# Editing a nanobody against a Pseudoalteromonas orphan protein

The surface covered by this nanobody was a patch of helices and adjoining loop on an orphan protein from Pseudoalteromonas. It presented a tyrosine and a cysteine among polar and charged side chains. All structures here were modelled, and the binding outcomes were predicted from them rather than measured.

Target sequence: MRILIVAAVIIAAYLGYQHFDNQTRQNAFNTLLETIDVQPINQFELKQSLNTQVEARCQAIGTDETNLEKMEECLNLIHTYQDECELQIFRLAPVEFDNGSEAIDYGKRYQKCVLSNQFAYLVDTKTI

Starting nanobody: EVQLVESGGGLVQAGGSLRLSCVASGITDLSFIMAWYRQPPGNERDWVATIGRIPIVYADSVKGRFTVSRDNAKNTLYLQMNSLEPEDTATYYCWDPMDDIWGQGTLVTVSS

Folding the sequences together gives this model.
């Protein structure tokens, strides 16, 4: 009885932490997107934010799946393709972004580009 | 409308070779980054290889046996599969990550 209660509490705490962490990441990105119409960001700032978000998805493998080798493989693969994806996706992009939906479109294409590997399943989650 | 069409699949004996093609239509150029995936019967889709301008990366299970190449004049991506094993039996798909477009797939069956 006590062991089952303790396990249930631990599981509930873990699930609560995961939900809160995902919500915090999503809120920060949504806040950035909501401010673009009022405070435009330049192309460099958007790229930095996107790189940080993609790296965070790889780093979550180390915490959520407890697999550091897989995390490092993910990070190495996205770093391999970063320059090519930036060049290709942002070739015709505006110097400054003042439209949130446009920034989202470029962001989704960039994330799919750098994660076109065995870690493509990371793109199907909510935006961070 | 952009479409990807895979071809070249079929039945082959273990140790044999096949060359798969992926032709893009409705667009003038392939994306710089393209990928091959495969789905074994009853299993999830697995990554096989990705080709960009410079870096080509392969899954460990196919390194040294599979080679990806492209012909931009024909809007075609190729997968040369050598030394085929029964474990390579799958439906093979090409993927354009920039447009998030998949082909319909081509079946490869490797008999022992």
């Amino acid at each position: 009885m006590r062991i089952l209660i303790v396990a249930a509490v631990i599981i509930a705490a873990y699930l609560g932490y995961q939900h809160f962490d995902n919500q915090t990441r999503q809120n920060a990105f949504n806040t950035l997107l909501e401010t673009i119409d009022v405070q435009p960001i330049n192309q460099f700032e958007l790229k930095q934010s996107l790189n940080t978000q993609v790296e965070a998805r790889c780093q979550a493998i180390g915490t959520d799946e407890t697999n550091l080798e897989k995390m490092e493989e993910c990070l190495n693969l996205i770093h391999t393709y970063q320059d090519e994806c930036e060049l290709q996706i942002f070739r015709l992009a505006p110097v400054e972004f003042d439209n949130g939906s446009e920034a989202i479109d470029y962001g989704k294409r960039y994330q799919k580009c750098v994660l076109s590997n065995q870690f493509a399943y990371l793109v199907d989650t909510k935006t961070i | 409308e952009v479409q990807l069409v895979e071809s070249g699949g079929g039945l082959v004996q273990a140790g044999g070779s096949l060359r798969l093609s992926c032709v893009a239509s409705g667009i003038t150029d392939l994306s710089f980054i393209m990928a091959w995936y495969r789905q074994p019967p009853g299993n999830e889709r697995d990554w096989v290889a990705t080709i960009g301008r410079i870096p080509i990366v392969y899954a460990d299970s196919v390194k040294g046996r599979f080679t990806v190449s492209r012909d931009n004049a024909k809007n075609t991506l190729y997968l040369q599969m050598n030394s085929l094993e029964p474990e390579d039996t799958a439906t093979y798909y090409c993927w354009d990550p920039m447009d998030d477009i998949w082909g319909q797939g081509t079946l490869v069956t490797v008999s022992s």

Numbering is sequential along each chain and follows no antibody scheme. In the starting design, the first lead, CDR1 lay against target Y81, E84, Q88 and C113. CDR2 met target T80, Y81, E84 and S116, while CDR3 reached target Q88, K112, C113 and S116. Every edit below was made to the binder.

1. S31G left predicted binding essentially unchanged. In CDR1, the serine had only grazed target Q88, and the glycine only grazed target E84, so there was apparently little to lose by removing the side chain. The edit was not kept.

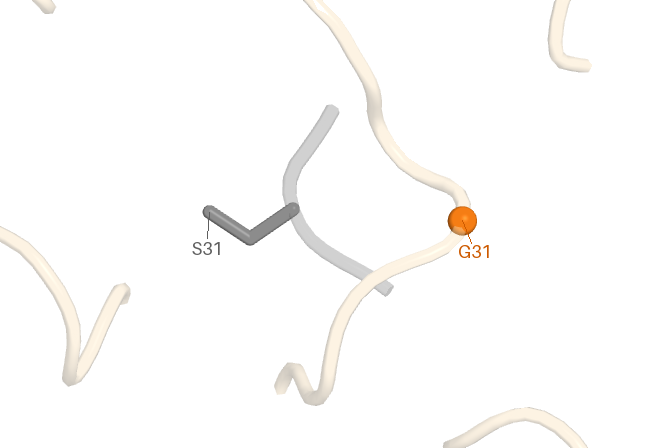
The S31G site, with the old side chain gray and the new residue orange; target residues, blue in close-ups, are too distant to appear. Only one of the repeated predictions is pictured each time, with dashes for its possible hydrogen bonds; the text goes by what most predictions agree on, which may be fewer bonds.

2. M98D was predicted to diminish binding. The CDR3 methionine had rested against target Q88, whereas the aspartate candidate could not be placed reliably. Trading a long, nonpolar side chain for a short, charged one may have sacrificed that packing. The starting design remained the current lead.

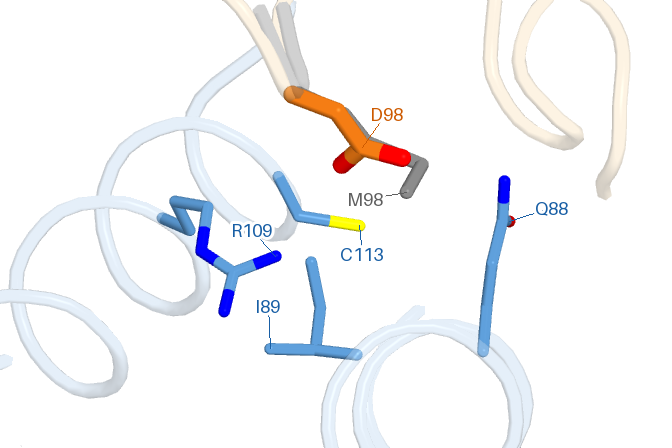
M98D laid onto the earlier pose, with target Q88, I89, R109 and C113.

3. S31E made no appreciable difference to expected affinity and was set aside. Serine had brushed target Q88, and glutamate merely brushed target E84 and Q88. With glycine and glutamate both tolerated, this position seemed peripheral to the interface.

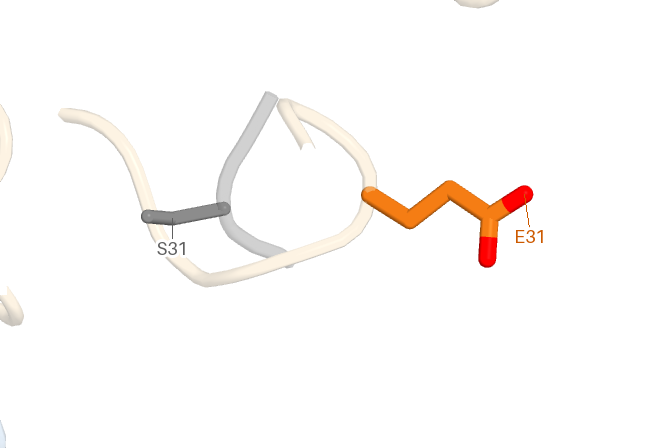
The S31E site, with no target residue near enough to draw.

4. I33Y+P97T gave a poorer predicted binder, and neither edit was kept. Binder I33 in CDR1 had packed against target Y81, E84 and C113, and P97 in CDR3 against target C113 and S116. No dependable pose emerged for the candidate. Tyrosine may have crowded the site, or losing proline may have loosened the loop, but the two effects could not be separated.

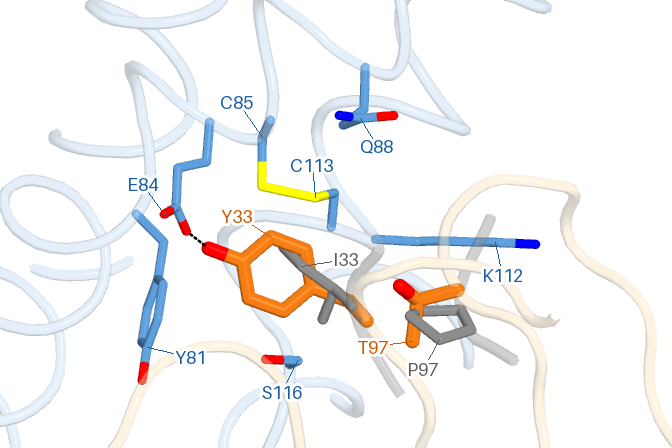
I33Y+P97T among target residues including Y81, E84, C113 and S116.

5. P97S+M98Q was expected to enhance affinity and became the current lead. In CDR3, S97 kept proline's contact with target C113, gave up the one with S116 and hydrogen-bonded to target Q88. Binder Q98 exchanged methionine's packing on target Q88 for a backbone hydrogen bond to target R109. Elsewhere, binder I33 lost its packing on target Y81, as did binder P55 on target T80 and Y81. The new hydrogen bonds plausibly outweighed these losses, though neither edit could be credited alone.

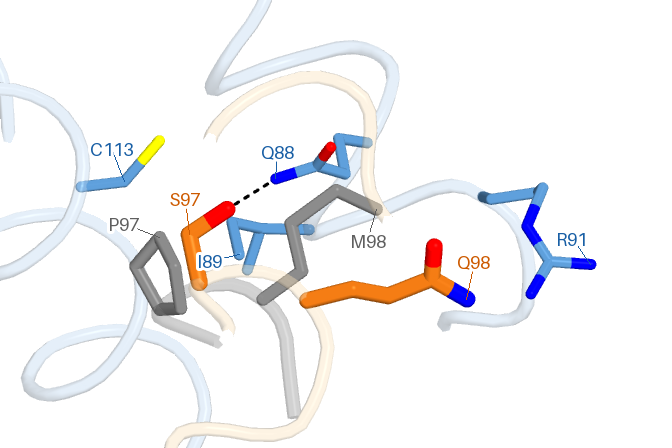
P97S+M98Q with target Q88, I89, R91 and C113.

6. S31E+W95F brought a predicted loss and was dropped. Binder E31 made a backbone hydrogen bond to target Q88, which serine had scarcely reached. In CDR3, however, tryptophan had covered target K112 and S116, while the smaller phenylalanine only skimmed S116. Packing was gained on target L77, T80 and Y81, and lost between binder D100 and target R109. Since S31E alone had been neutral in the starting design, the smaller ring was the likelier cause.

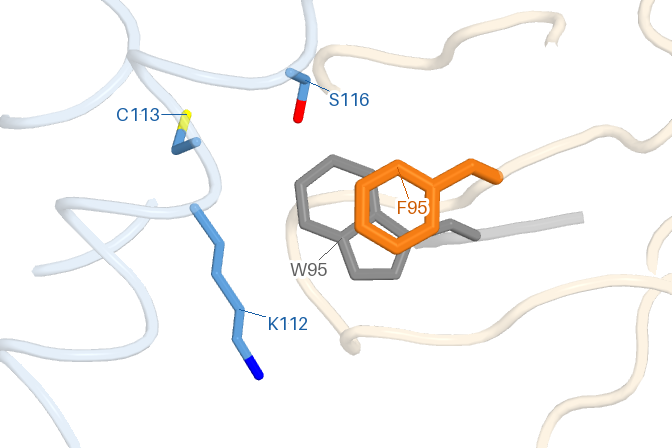
The W95F edit beside target K112, C113 and S116.

7. S97E was predicted to diminish binding sharply. The binder's serine had hydrogen-bonded to target Q88 while sitting against target C113, and the glutamate candidate had no trustworthy pose. A longer, charged side chain was probably hard to accommodate there, and the current lead kept S97.

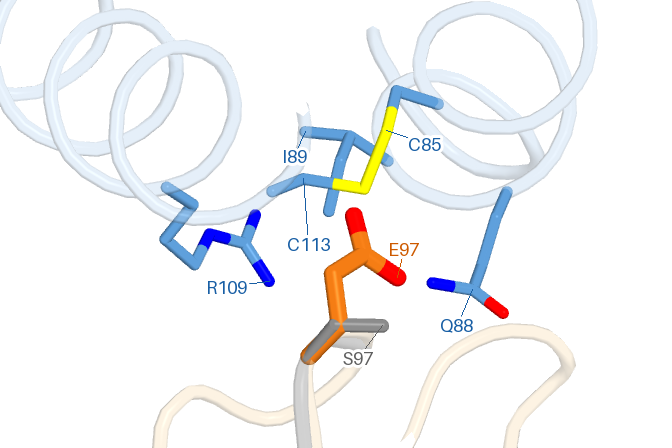
S97E laid onto the earlier pose, with target C85, Q88, I89, R109 and C113.

8. With S97V, expected affinity fell, so serine stayed. Valine is branched and lacks a hydroxyl to offer target Q88, which could explain the loss, although the model was too uncertain to show new contacts.

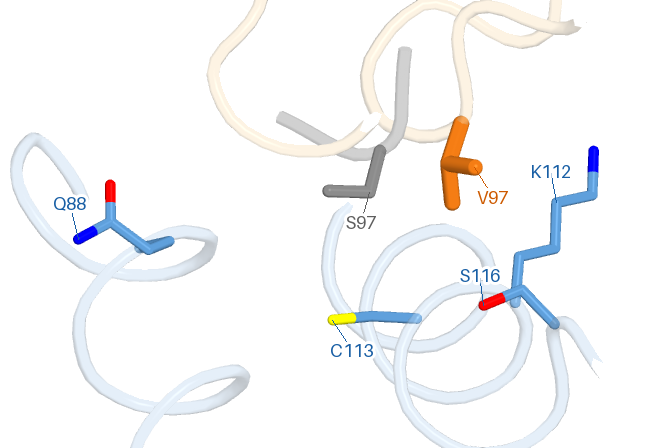
S97V with target Q88, K112, C113 and S116.

9. S97R made a much poorer predicted binder and was discarded. No reliable arrangement replaced serine's contacts with target Q88 and C113. Large losses with both charges suggested that size mattered more here than the sign of the charge.

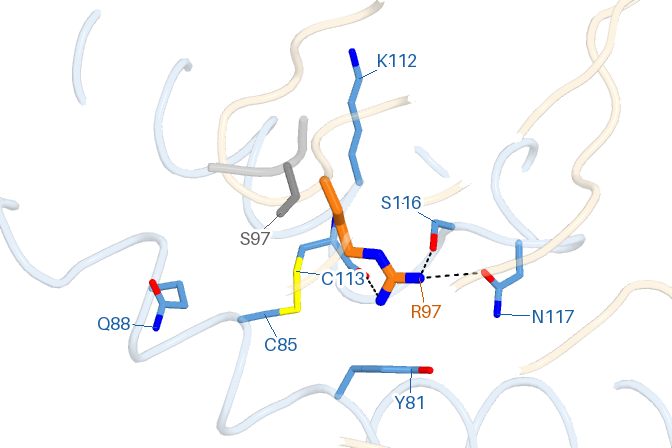
S97R among target residues including Y81, Q88, K112 and C113.

10. S31T+D100S was expected to reduce affinity, and the current lead stood. Binder S31 had hardly touched target Q88, but D100 in CDR3 had packed against target R109 and K112 and formed a salt bridge with K112. Removing that charge pair was a plausible cause, though the candidate's pose was uncertain and neither edit was tried alone.

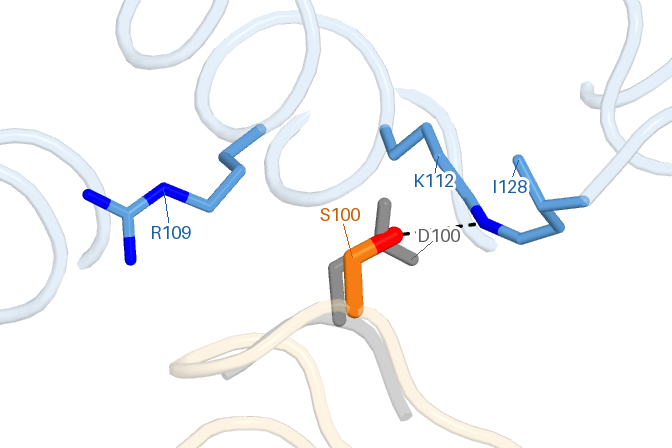
The D100S edit with target R109, K112 and I128.

11. D99L led to a predicted loss and was not carried forward. At this CDR3 position, aspartate and leucine both made only glancing contact with target R109, so the contacts did not explain the result. A longer-range attraction between aspartate and arginine may have been lost.

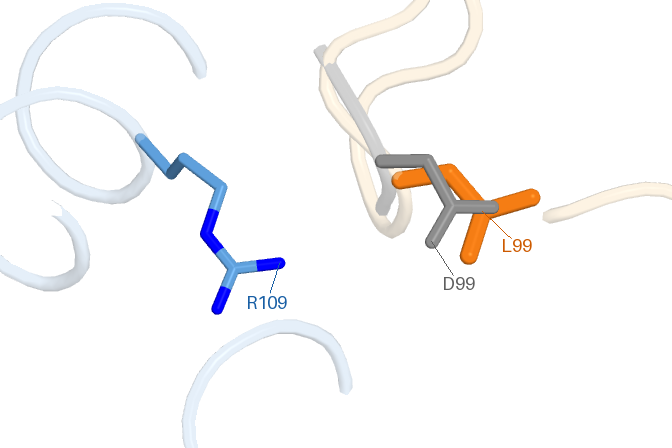
D99L next to target R109.

12. S97F was expected to reduce affinity greatly, and serine was retained. The candidate could not be positioned with confidence. An aromatic ring probably needed more room than serine had occupied beside target Q88 and C113, in line with the other large replacements.

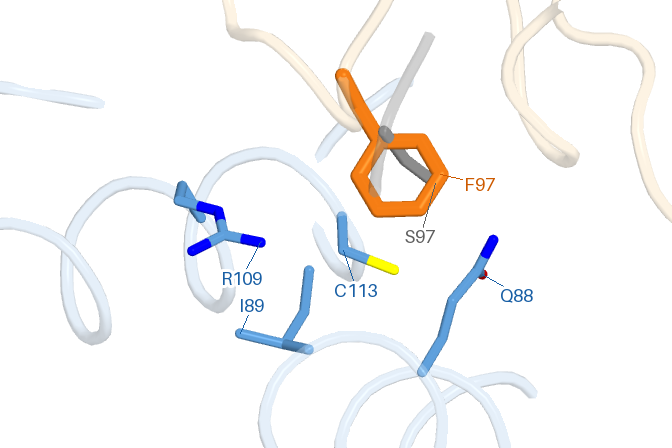
S97F with target Q88, I89, R109 and C113.

13. P55H was predicted to boost binding substantially and became the current lead. In the preceding lead, this CDR2 proline had only grazed target Y81. Histidine packed against target T80 and Y81 and made a backbone hydrogen bond to Y81. Binder F32 also gained packing on target L87, binder I33 regained target Y81, and binder T50 added a backbone hydrogen bond to that tyrosine. An aromatic side chain, together with a backbone freed from proline's ring, may have let both CDR1 and CDR2 settle more closely.

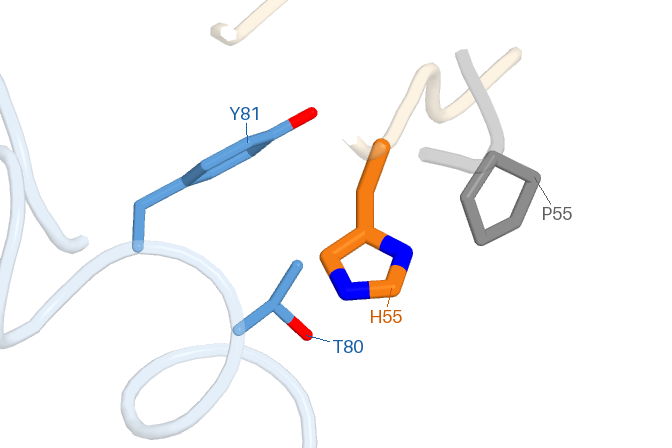
P55H beside target T80 and Y81.

14. V57I produced a predicted gain and joined the current lead. The CDR2 valine had packed against target Y81, and isoleucine held that contact while also reaching target N117. One extra carbon apparently extended the packing while preserving a branched, nonpolar shape.

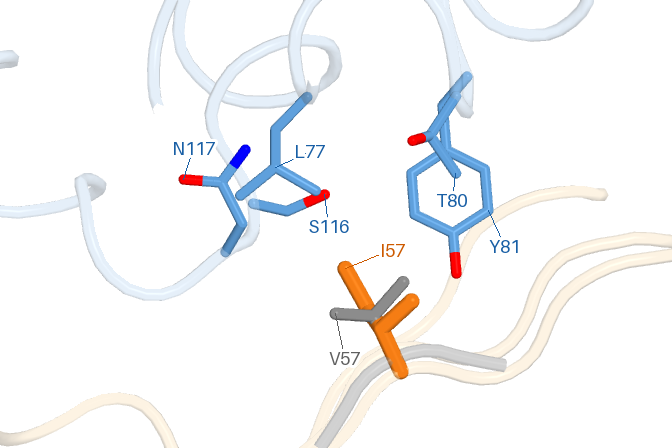
V57I with target L77, T80, Y81, S116 and N117.

15. I57H caused a large predicted loss, so isoleucine stayed. Histidine packed against target L77 and Y81 and hydrogen-bonded to Y81, but gave up target N117. Although binder W47 gained a hydrogen bond to the backbone of target S116, binder T50 lost its backbone bond to target Y81 and its packing on S116. Binder R53 also stopped packing on target E84. The polar ring seemed to make its new contacts at the expense of the rest of CDR2.

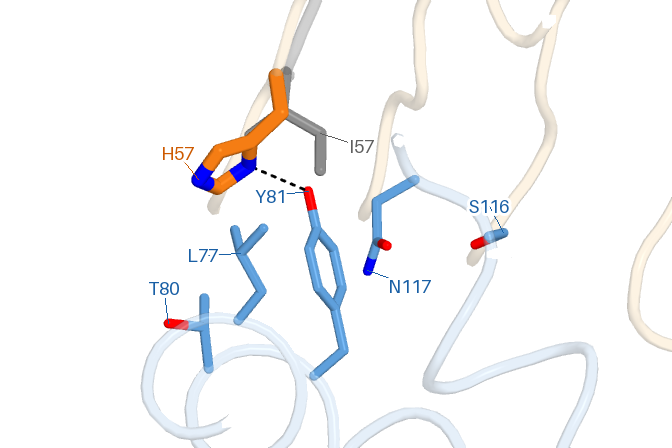
I57H with target L77, T80, Y81, S116 and N117.

16. G52A yielded a far poorer predicted binder and was rejected. The CDR2 glycine had lain just within reach of target Y81 and E84. Alanine packed on Y81, but binder F32, I33 and Y37 lost their packing on target L87, Y81 and A120, respectively. Even a methyl group may have been enough to wedge the surfaces apart.

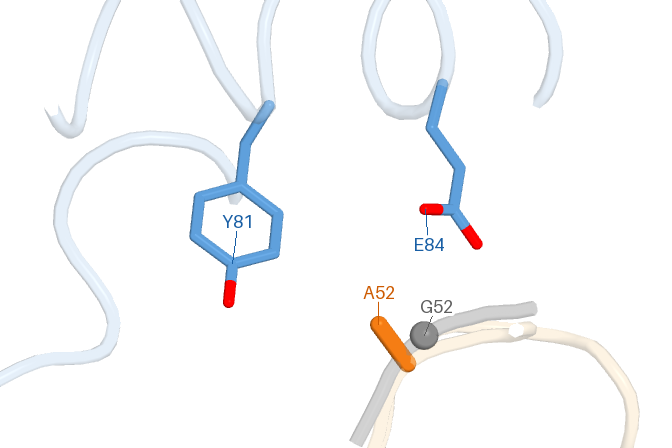
G52A beside target Y81 and E84.

The best design overall carried P55H+V57I+P97S+M98Q. It was a far better predicted binder than the start, and its interface was modelled with confidence.

Final nanobody: EVQLVESGGGLVQAGGSLRLSCVASGITDLSFIMAWYRQPPGNERDWVATIGRIHIIYADSVKGRFTVSRDNAKNTLYLQMNSLEPEDTATYYCWDSQDDIWGQGTLVTVSS

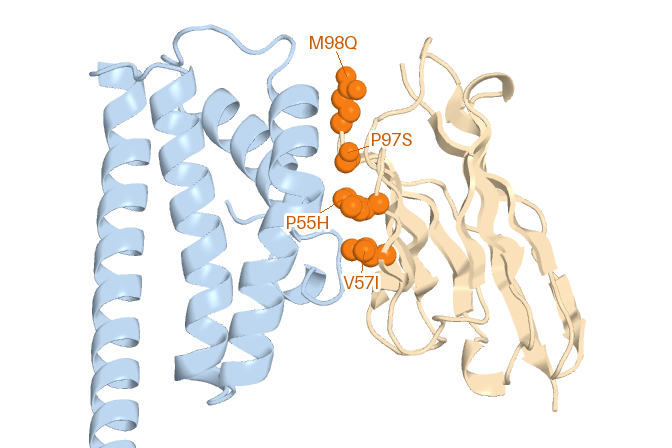
The whole final complex, with the target pale blue, the binder pale orange and side chains that differ from the start as orange spheres.

The predictions favored a binder that surrounded target Y81 with I33, T50, histidine at 55 and a branched, nonpolar isoleucine at 57, with glycine at 52 apparently leaving room. Around target Q88 and C113, they favored binder F32 and I33 together with a small, hydrogen-bonding serine at 97, paired with glutamine at 98. Binder R53 and D100 supplied opposite charges for target E84 and K112. Large aromatic side chains completed the interface: binder W95 on target K112 and S116, framework W47 on target S116 through Q118, and framework Y37 on target A120.

Binder position 31 tolerated glycine or glutamate without predicted benefit. The predictions argued most strongly against large side chains at binder position 97, alanine at 52 and histidine at 57. They also disfavored valine at 97, aspartate at 98 and leucine at 99 and, less certainly because the edits were paired, shrinking W95 or neutralizing D100.